The target is a Cro/CI phage transcriptional regulator from Lactobacillales.

Target sequence: MGIVDRIKELCEIHHTNFAEVERRVGISNGQIRRWDNASPKLENIEKVADYFGVTVDYLRGKDPEEKLPTDLDKILDNMMSFDGKPMTENDREAIRAYLEGRFSSK

Starting minibinder sequence: SPEEDEKRAAEVFMVAMMESIAALVSGEPLPTKKEVAAILGISEKTAKKHLHAAIRKNGGNKLAYQILLRVNRN

Predicted starting complex, target first:
Amino acid sequence: MGIVDRIKELCEIHHTNFAEVERRVGISNGQIRRWDNASPKLENIEKVADYFGVTVDYLRGKDPEEKLPTDLDKILDNMMSFDGKPMTENDREAIRAYLEGRFSSK
Amino acid sequence: SPEEDEKRAAEVFMVAMMESIAALVSGEPLPTKKEVAAILGISEKTAKKHLHAAIRKNGGNKLAYQILLRVNRN
């Protein structure tokens, strides 16, 4: 899967298209579709990555199963609920109980 | 309806996140869309739809966004 297909997937997720992205980030129209067969400037890849909130390595498919945290407290400190609000103490207790049940009886 | 879709997207988010947290803590691979769908008793297509909605809602939550994108890719 190349950089063009990764950007296309992000466009699908976010209900946008290449032309809109190019316009919003300030790169020339029609540029992205050629990125698998050209050597795009890193600056232009960075603009698209920043637009979608991902890294350049994610777009290039070289995001090395980036080390996500494995410490439960660190994970919970960096989480938010579905509606984008910070997790409450009750949310944290519920997650902990879920994990305890999952690991102890299954 | 839009309200039912949001409720379903919240359920998909919750299952994806809870199973992903379990996987991270235990050193196992993140769940796939198929696994999330199976837990909820829905099709993969329906799970993908609601996973996309969850990703859009979580663009400001960097860790959840990264997890959901990887679950969607799997």

All structures and binding changes here are computed predictions, and none has been checked by experiment.

## Mutant 1

What is the impact of the binder edits Phe13Trp, Arg56Ile and Asn61Tyr on binding strength? Predicted strength falls below that of the starting design, our initial reference.

Arg56 hydrogen-bonds to target His15 and the backbone of target Ile13, whereas Ile56 only rests against Ile13. Tyr61 loses the asparagine's hydrogen bond to the backbone of target Met80, while Trp13 keeps the phenylalanine's partners. The lost hydrogen bonds are the likeliest cause.

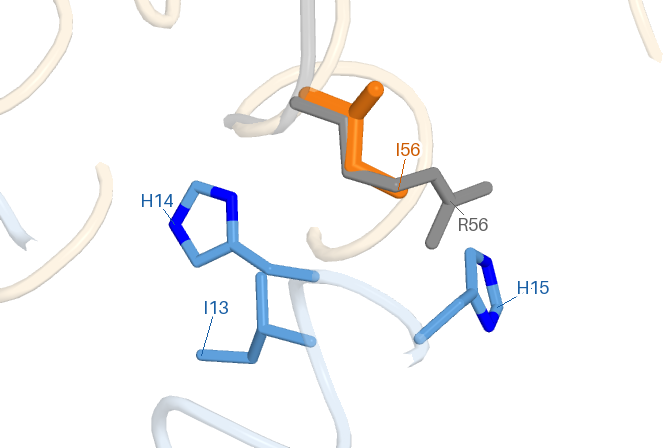
Arg56Ile is shown with the old side chain in gray, the new one in orange, and target Ile13, His14 and His15 in blue. Dashes in these pictures mark polar contacts in a single prediction; some don't hold up in repeat predictions, and the text doesn't count them.

## Mutant 2

Do Phe13Tyr, Asn61Ser and Leu63Met make the binder–target association less stable? No, predicted stability is about the same, and the reference stands.

Ser61 hydrogen-bonds to the target backbone at Asn78 instead of Met80, and Tyr13 picks up a bond to Met80. Met63 lies against target Pro69, Ile75, Asn78 and Met79, as leucine does. These conservative edits appear to preserve the local chemistry.

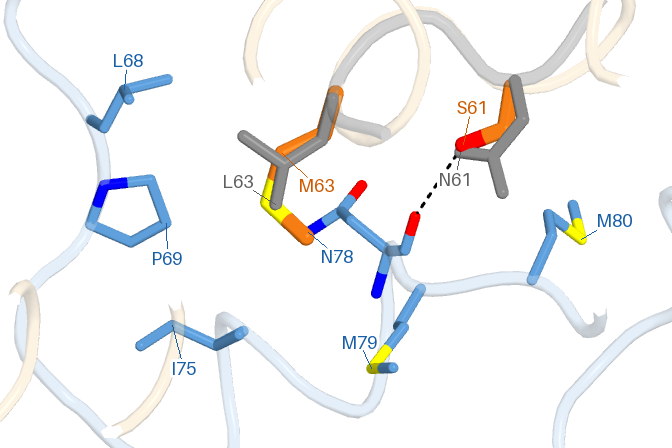
Leu63Met and Asn61Ser appear with target Pro69, Ile75, Asn78, Met79 and Met80.

## Mutant 3

Does Arg56Lys reduce the binder's affinity? Yes, predicted affinity decreases, so the edit is dropped.

From helix 3, lysine still reaches target Ile13, His14 and His15, but it lacks arginine's hydrogen bonds to His15 and the Ile13 backbone. Both side chains are positive, which suggests that this site depends on arginine's broad, hydrogen-donating guanidinium group.

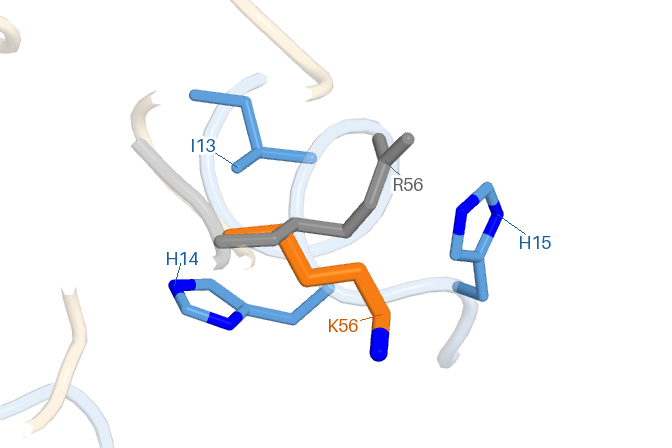
Arg56Lys is drawn beside target Ile13, His14 and His15.

## Mutant 4

Do Lys48Tyr and Asn61Leu make this a better binder? No, it is predicted to be a worse one, and neither edit is kept.

Tyr48 only grazes target Glu12, where lysine forms a salt bridge. In the binder's loop, Leu61 loses touch with target Met79 and Met80, and its side chain cannot hydrogen-bond to their backbone. Either loss could account for the result.

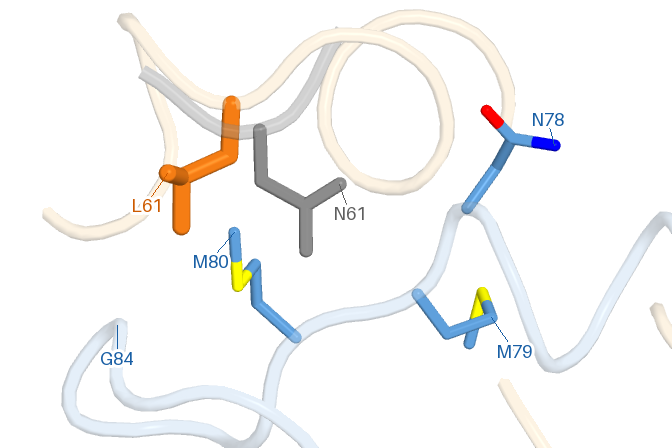
Asn61Leu appears with target Asn78, Met79 and Met80.

## Mutant 5

After Phe13Tyr alone, does the binder bind more or less avidly? Apparently neither; predicted binding looks unchanged.

Either ring on helix 1 lies against target Ser81 and Phe82. Tyrosine adds a hydrogen bond to the backbone of target Met80, but this may only repay the cost of taking its hydroxyl out of water. The reference keeps phenylalanine.

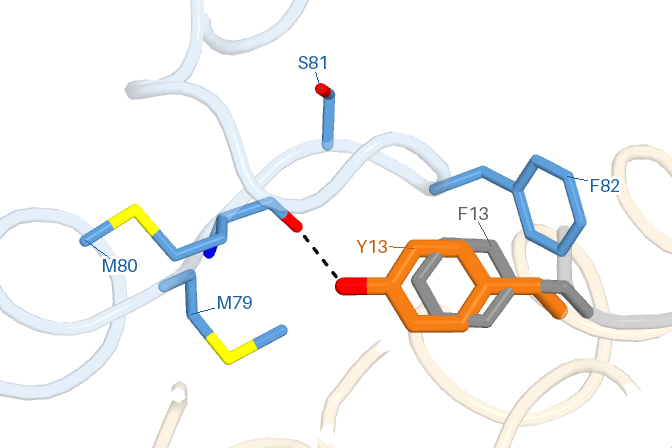
Phe13Tyr is shown with target Met80, Ser81 and Phe82.

## Mutant 6

How do Ile55Trp and Asn58Leu affect binding strength? Computed strength drops sharply, and both edits are discarded.

On helix 3, Trp55 retains the contact with target Ile13 and also reaches Leu10. Binder position 58 is marginal before and after. The contacts do not explain so large a drop, though tryptophan may be too bulky for a space that suits isoleucine.

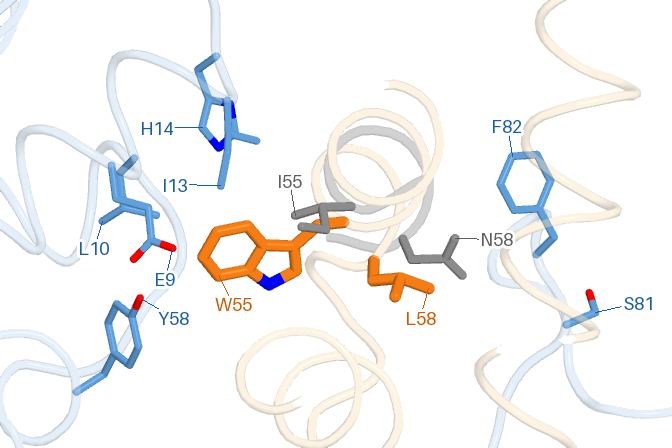
Ile55Trp and Asn58Leu appear with target Leu10, Ile13, Ser81 and Phe82.

## Mutant 7

Do Met18Arg, Glu19Trp and Ile21Tyr destabilize the association? Yes, the modelled association is less stable, so the reference stays.

Arg18 gives up methionine's contacts with target Ile95 and Tyr98. Trp19 loses glutamate's hydrogen bond to target Tyr98 and salt bridge to Arg102, and Tyr21 no longer meets target Ile95. Helix 1 seems to fit less well, although no single edit can be blamed.

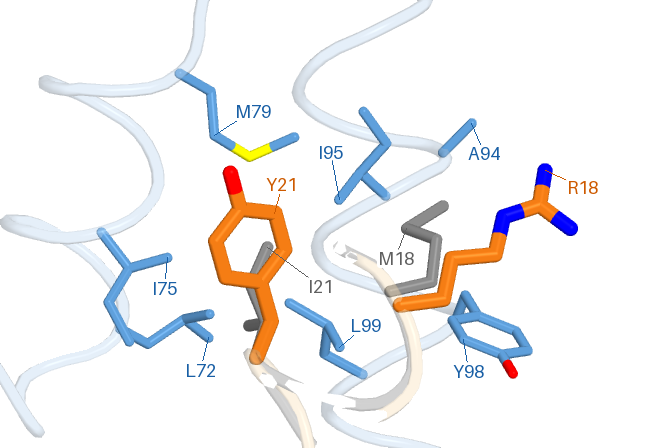
Ile21Tyr and Met18Arg are drawn with target Ile75, Met79, Ile95, Tyr98 and Leu99.

## Mutant 8

Does Arg73Met lower affinity for the target? No, predicted affinity increases, and this mutant becomes the reference.

Arg73, on helix 4, puts a positive charge close to target Arg6. Methionine instead settles against target Met1, Arg6 and Glu9. Target Glu9 also gains a salt bridge with binder Lys48 and a hydrogen bond with binder His52. Exchanging repulsion for uncharged packing probably explains the gain.

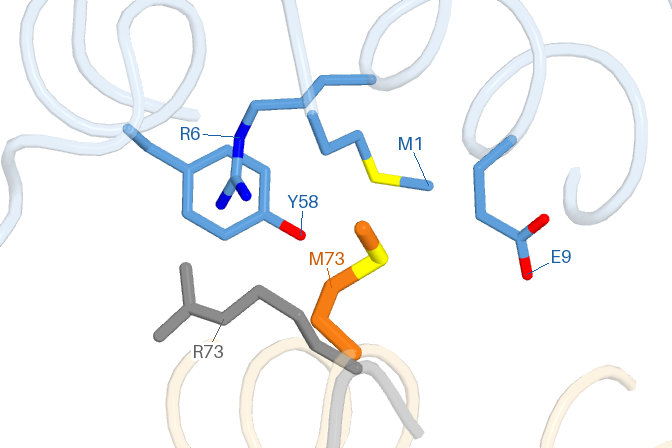
Arg73Met is shown among target Met1, Arg6, Glu9 and Tyr58.

## Mutant 9

Is the binder better with Met18Trp, His52Phe and Arg70Val? No, the prediction is for a worse one, so the edits are set aside.

Phe52 cannot make histidine's hydrogen bond to target Glu9. Val70 touches target Pro64 but forfeits arginine's salt bridge to Asp63 and contact with Leu68. Trp18 keeps target Ile95 and loses Tyr98. Hydrophobic contact seems a poor substitute for the polar pairings.

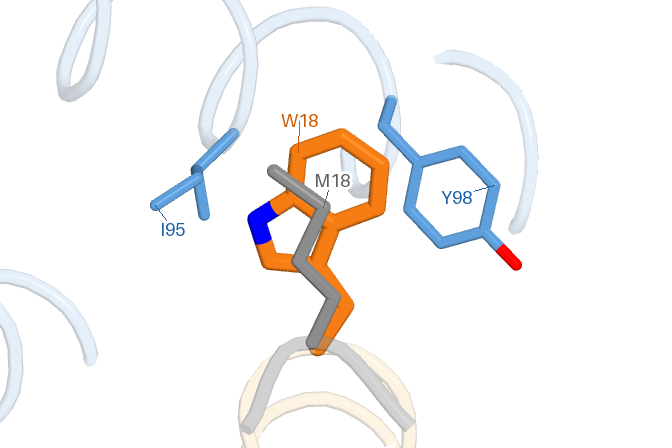
Met18Trp appears beside target Ile95 and Tyr98.

## Mutant 10

After Ala9Asn, Met14Phe and Met17Ile, is binding more or less avid? More avid, the prediction says, and all three edits join the reference.

On helix 1, Met14 has no lasting partner, whereas Phe14 meets target Phe82 and Tyr98. Ile17 preserves the contact with target Met79, and Asn9 loses alanine's with Phe82 in this model. The new aromatic packing is a plausible cause, but it is not tested alone.

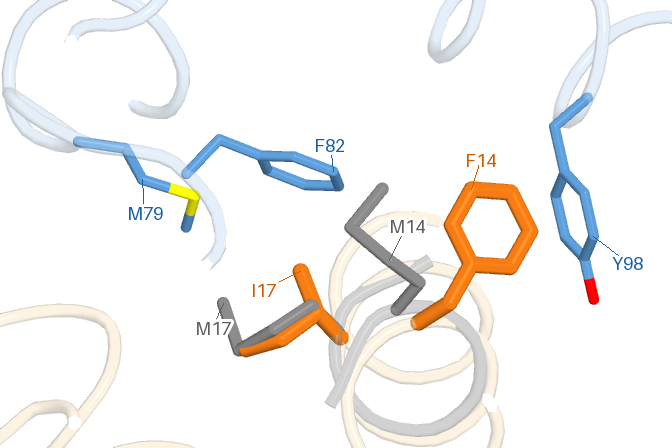
Met17Ile and Met14Phe are shown with target Met79, Phe82 and Tyr98.

## Mutant 11

What does Met18Ala do to binding strength? Predicted strength is essentially unaffected, and the reference keeps methionine.

Met18 touches target Phe82, Ile95 and Tyr98, while the shorter alanine reaches only Tyr98. Binder Phe14, however, gains contacts with target Ala94 and Ile95, so the neighboring ring may make up the difference.

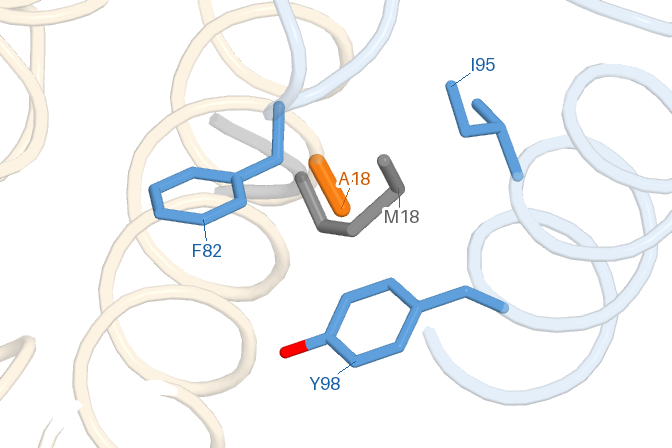
Met18Ala is drawn with target Phe82, Ile95 and Tyr98.

## Mutant 12

Do Pro29Lys, Leu63Tyr and Met73Phe make the complex less stable? Yes, its computed stability is far lower, and none is retained.

On helix 4, both new rings keep the old partners, with Tyr63 adding target Leu68 and Phe73 adding target Tyr58. Lys29 loses only a faint contact with target Glu65. The contacts offer no clear explanation; perhaps rigid rings crowd sites that accommodate leucine or methionine.

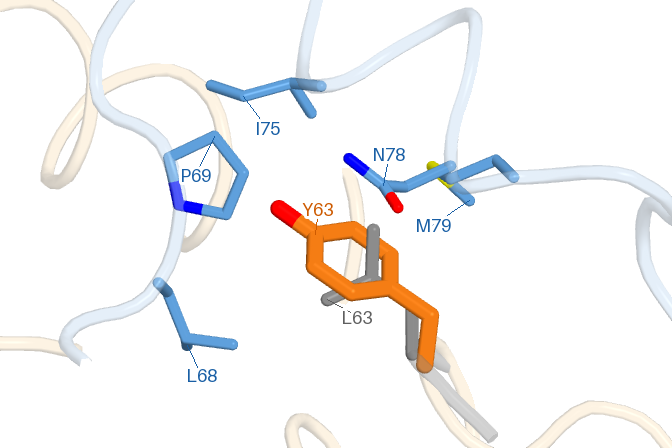
Leu63Tyr appears among target Leu68, Pro69, Ile75, Asn78 and Met79.

## Mutant 13

Do Ala54Val and Gly59Met reduce affinity? No, affinity is predicted to rise, making this mutant the new reference.

Neither original residue holds a contact with the target. Met59 now reaches from the loop to target His14 and Phe52, while Val54 on helix 3 brushes target Phe82. Covering unused aromatic surface may help, though the edits' contributions cannot be separated.

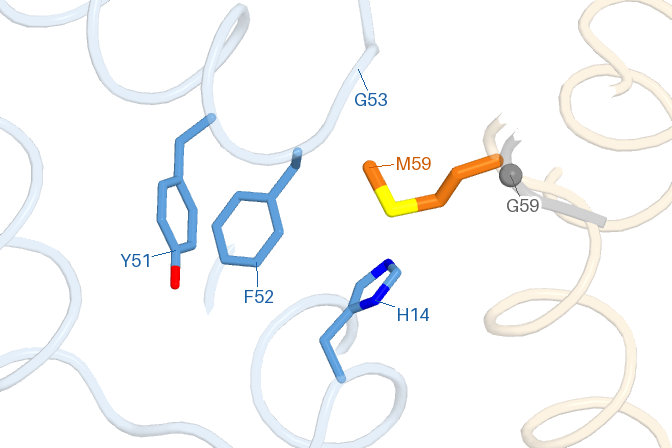
Gly59Met is shown with target His14, Tyr51, Phe52 and Gly53.

## Mutant 14

Does Lys57Glu improve the binder? No, it is predicted to be no different, and lysine stays.

Lys57, on helix 3, leans on target Phe82 and hydrogen-bonds to its backbone; glutamate does neither. Those contacts may be dispensable, or a new hydrogen bond between the backbone of binder Leu30 and target Glu65 may compensate.

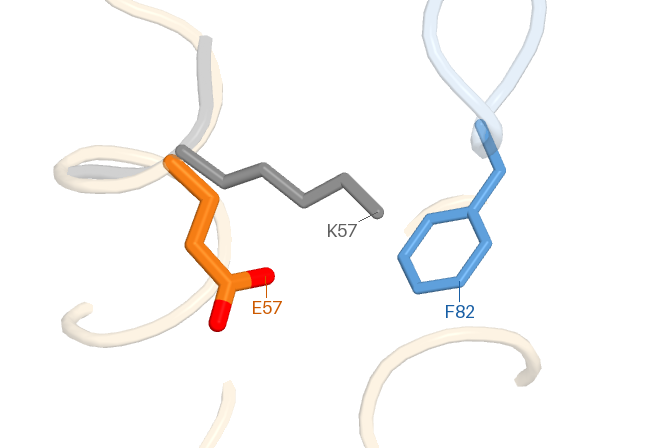
Lys57Glu is drawn beside target Phe82.

## Mutant 15

With Leu30Tyr and Tyr65Ala, does the binder hold on more or less avidly? Much less avidly, by prediction, so the reference is unchanged.

Tyr65, on helix 4, fits against target His14 and Gly53 and hydrogen-bonds to His14 and the Phe52 backbone. Alanine loses all of this, and binder Met59 also parts from target Phe52. That is probably the main damage, although Tyr30 also gives up leucine's contact with target Glu65.

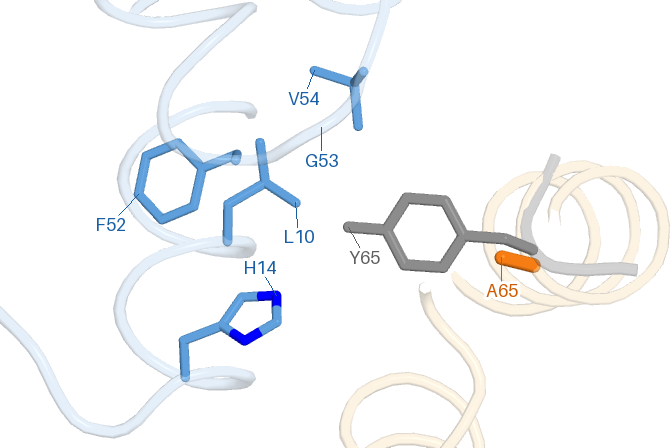
Tyr65Ala appears with target His14, Phe52 and Gly53.

## Mutant 16

What effect does Pro29Tyr have on binding strength? Modelled strength stays about level, and the edit is not adopted.

Proline only skims target Glu65, and tyrosine finds no consistent partner. This loop position seems too peripheral for a larger side chain to add anything.

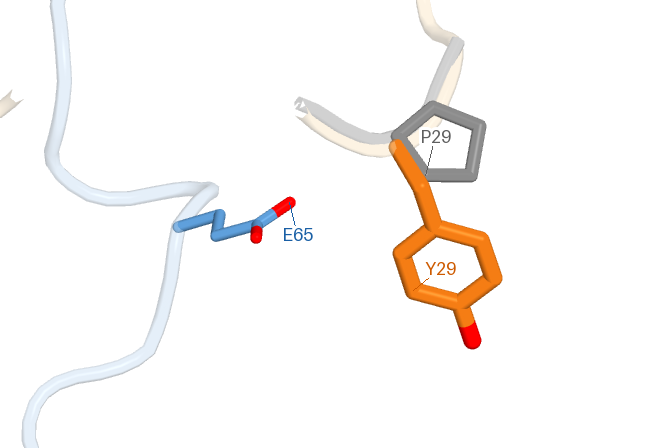
Pro29Tyr is shown with target Glu65.

## Mutant 17

Does Glu28Gln loosen the association? No, expected stability is much the same, so glutamate remains.

This loop residue trades a glancing contact with target Lys106 for one with target Glu65. Its charge appears to matter little, and added contacts elsewhere, including binder Val25 against target Phe103, bring no clear benefit.

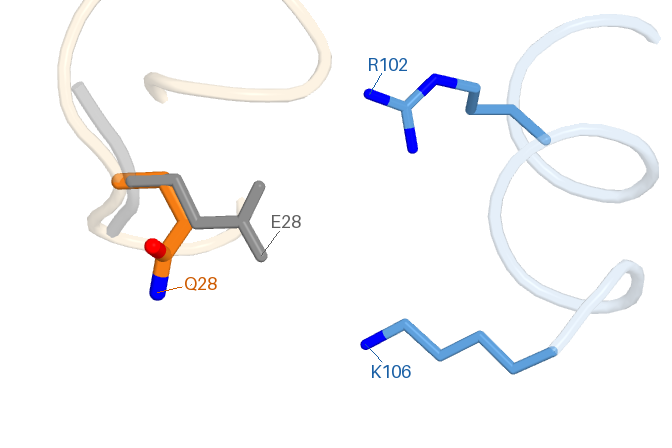
Glu28Gln is drawn with target Arg102 and Lys106.

## Mutant 18

Does Met59Glu cost the binder affinity? No, predicted affinity seems steady, and the reference keeps methionine.

Methionine's packing against target His14 and Phe52 gives way to light contact with these residues, Tyr51 and Gly53. That packing therefore seems inessential. The gain in mutant 13 may owe something to replacing a flexible glycine, or to Val54.

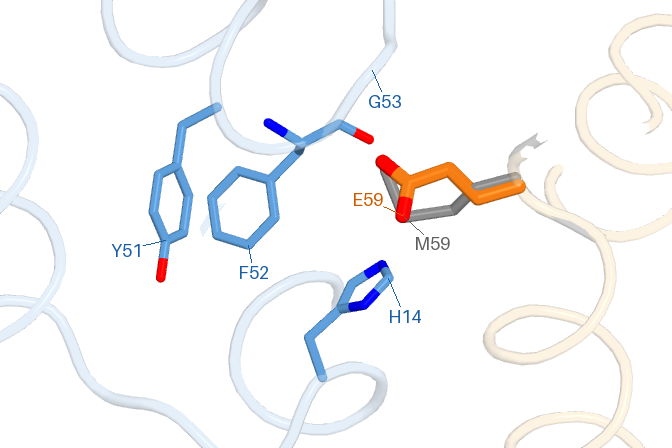
Met59Glu appears among target His14, Tyr51, Phe52 and Gly53.

## Mutant 19

Does Leu69Asn make a better binder? No, the computed outcome is about the same, and leucine stays.

Both side chains reach target Tyr58 from helix 4, and binder Arg70 gains a salt bridge to target Glu66. The site may accept a polar residue of similar size, or the new bridge may offset a small loss.

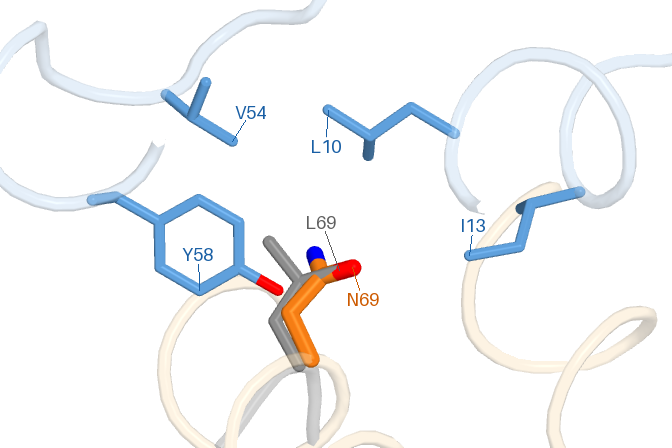
Leu69Asn is shown with target Leu10, Ile13, Val54 and Tyr58.

## The resulting design

The best design overall is mutant 13, which carries Ala9Asn, Met14Phe, Met17Ile, Ala54Val, Gly59Met and Arg73Met. It is predicted to bind far better than the starting design, and its interface is modelled with confidence.

Final sequence: SPEEDEKRNAEVFFVAIMESIAALVSGEPLPTKKEVAAILGISEKTAKKHLHAVIRKNMGNKLAYQILLRVNMN

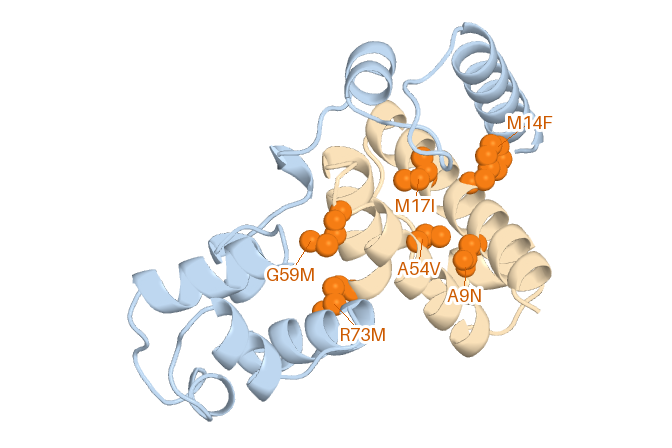
The whole final complex shows the target in pale blue, the binder in pale orange, and side chains that differ from the start as orange spheres.

## What this target wants

The predictions favor a hydrophobic face on binder helix 1, with aromatic Phe13 and Phe14 against target Phe82 and Tyr98, and aliphatic Ile17 and Ile21 against target Met79, Ile75 and Leu99. Alongside them, binder Glu19 pairs with target Arg102. On helix 4, they favor leucine or methionine at 63 and uncharged methionine at 73, next to target Arg6.

They also favor specific polar partners. The clearest is binder Arg56, which even lysine cannot replace. Combined edits point to Tyr65 for target His14 and Phe52, a small hydrogen-bonding residue at 61 for the target backbone, and Lys48, His52 and Arg70 for the target's acidic side chains. Binder positions 13, 18, 28, 29, 57, 59 and 69 each tolerate the substitution tested there alone.

The predictions disfavor arginine beside target Arg6, hydrophobic replacements for these polar partners and, less certainly, large rings at binder positions 55, 63 and 73, where extra contacts accompany much weaker predicted binding.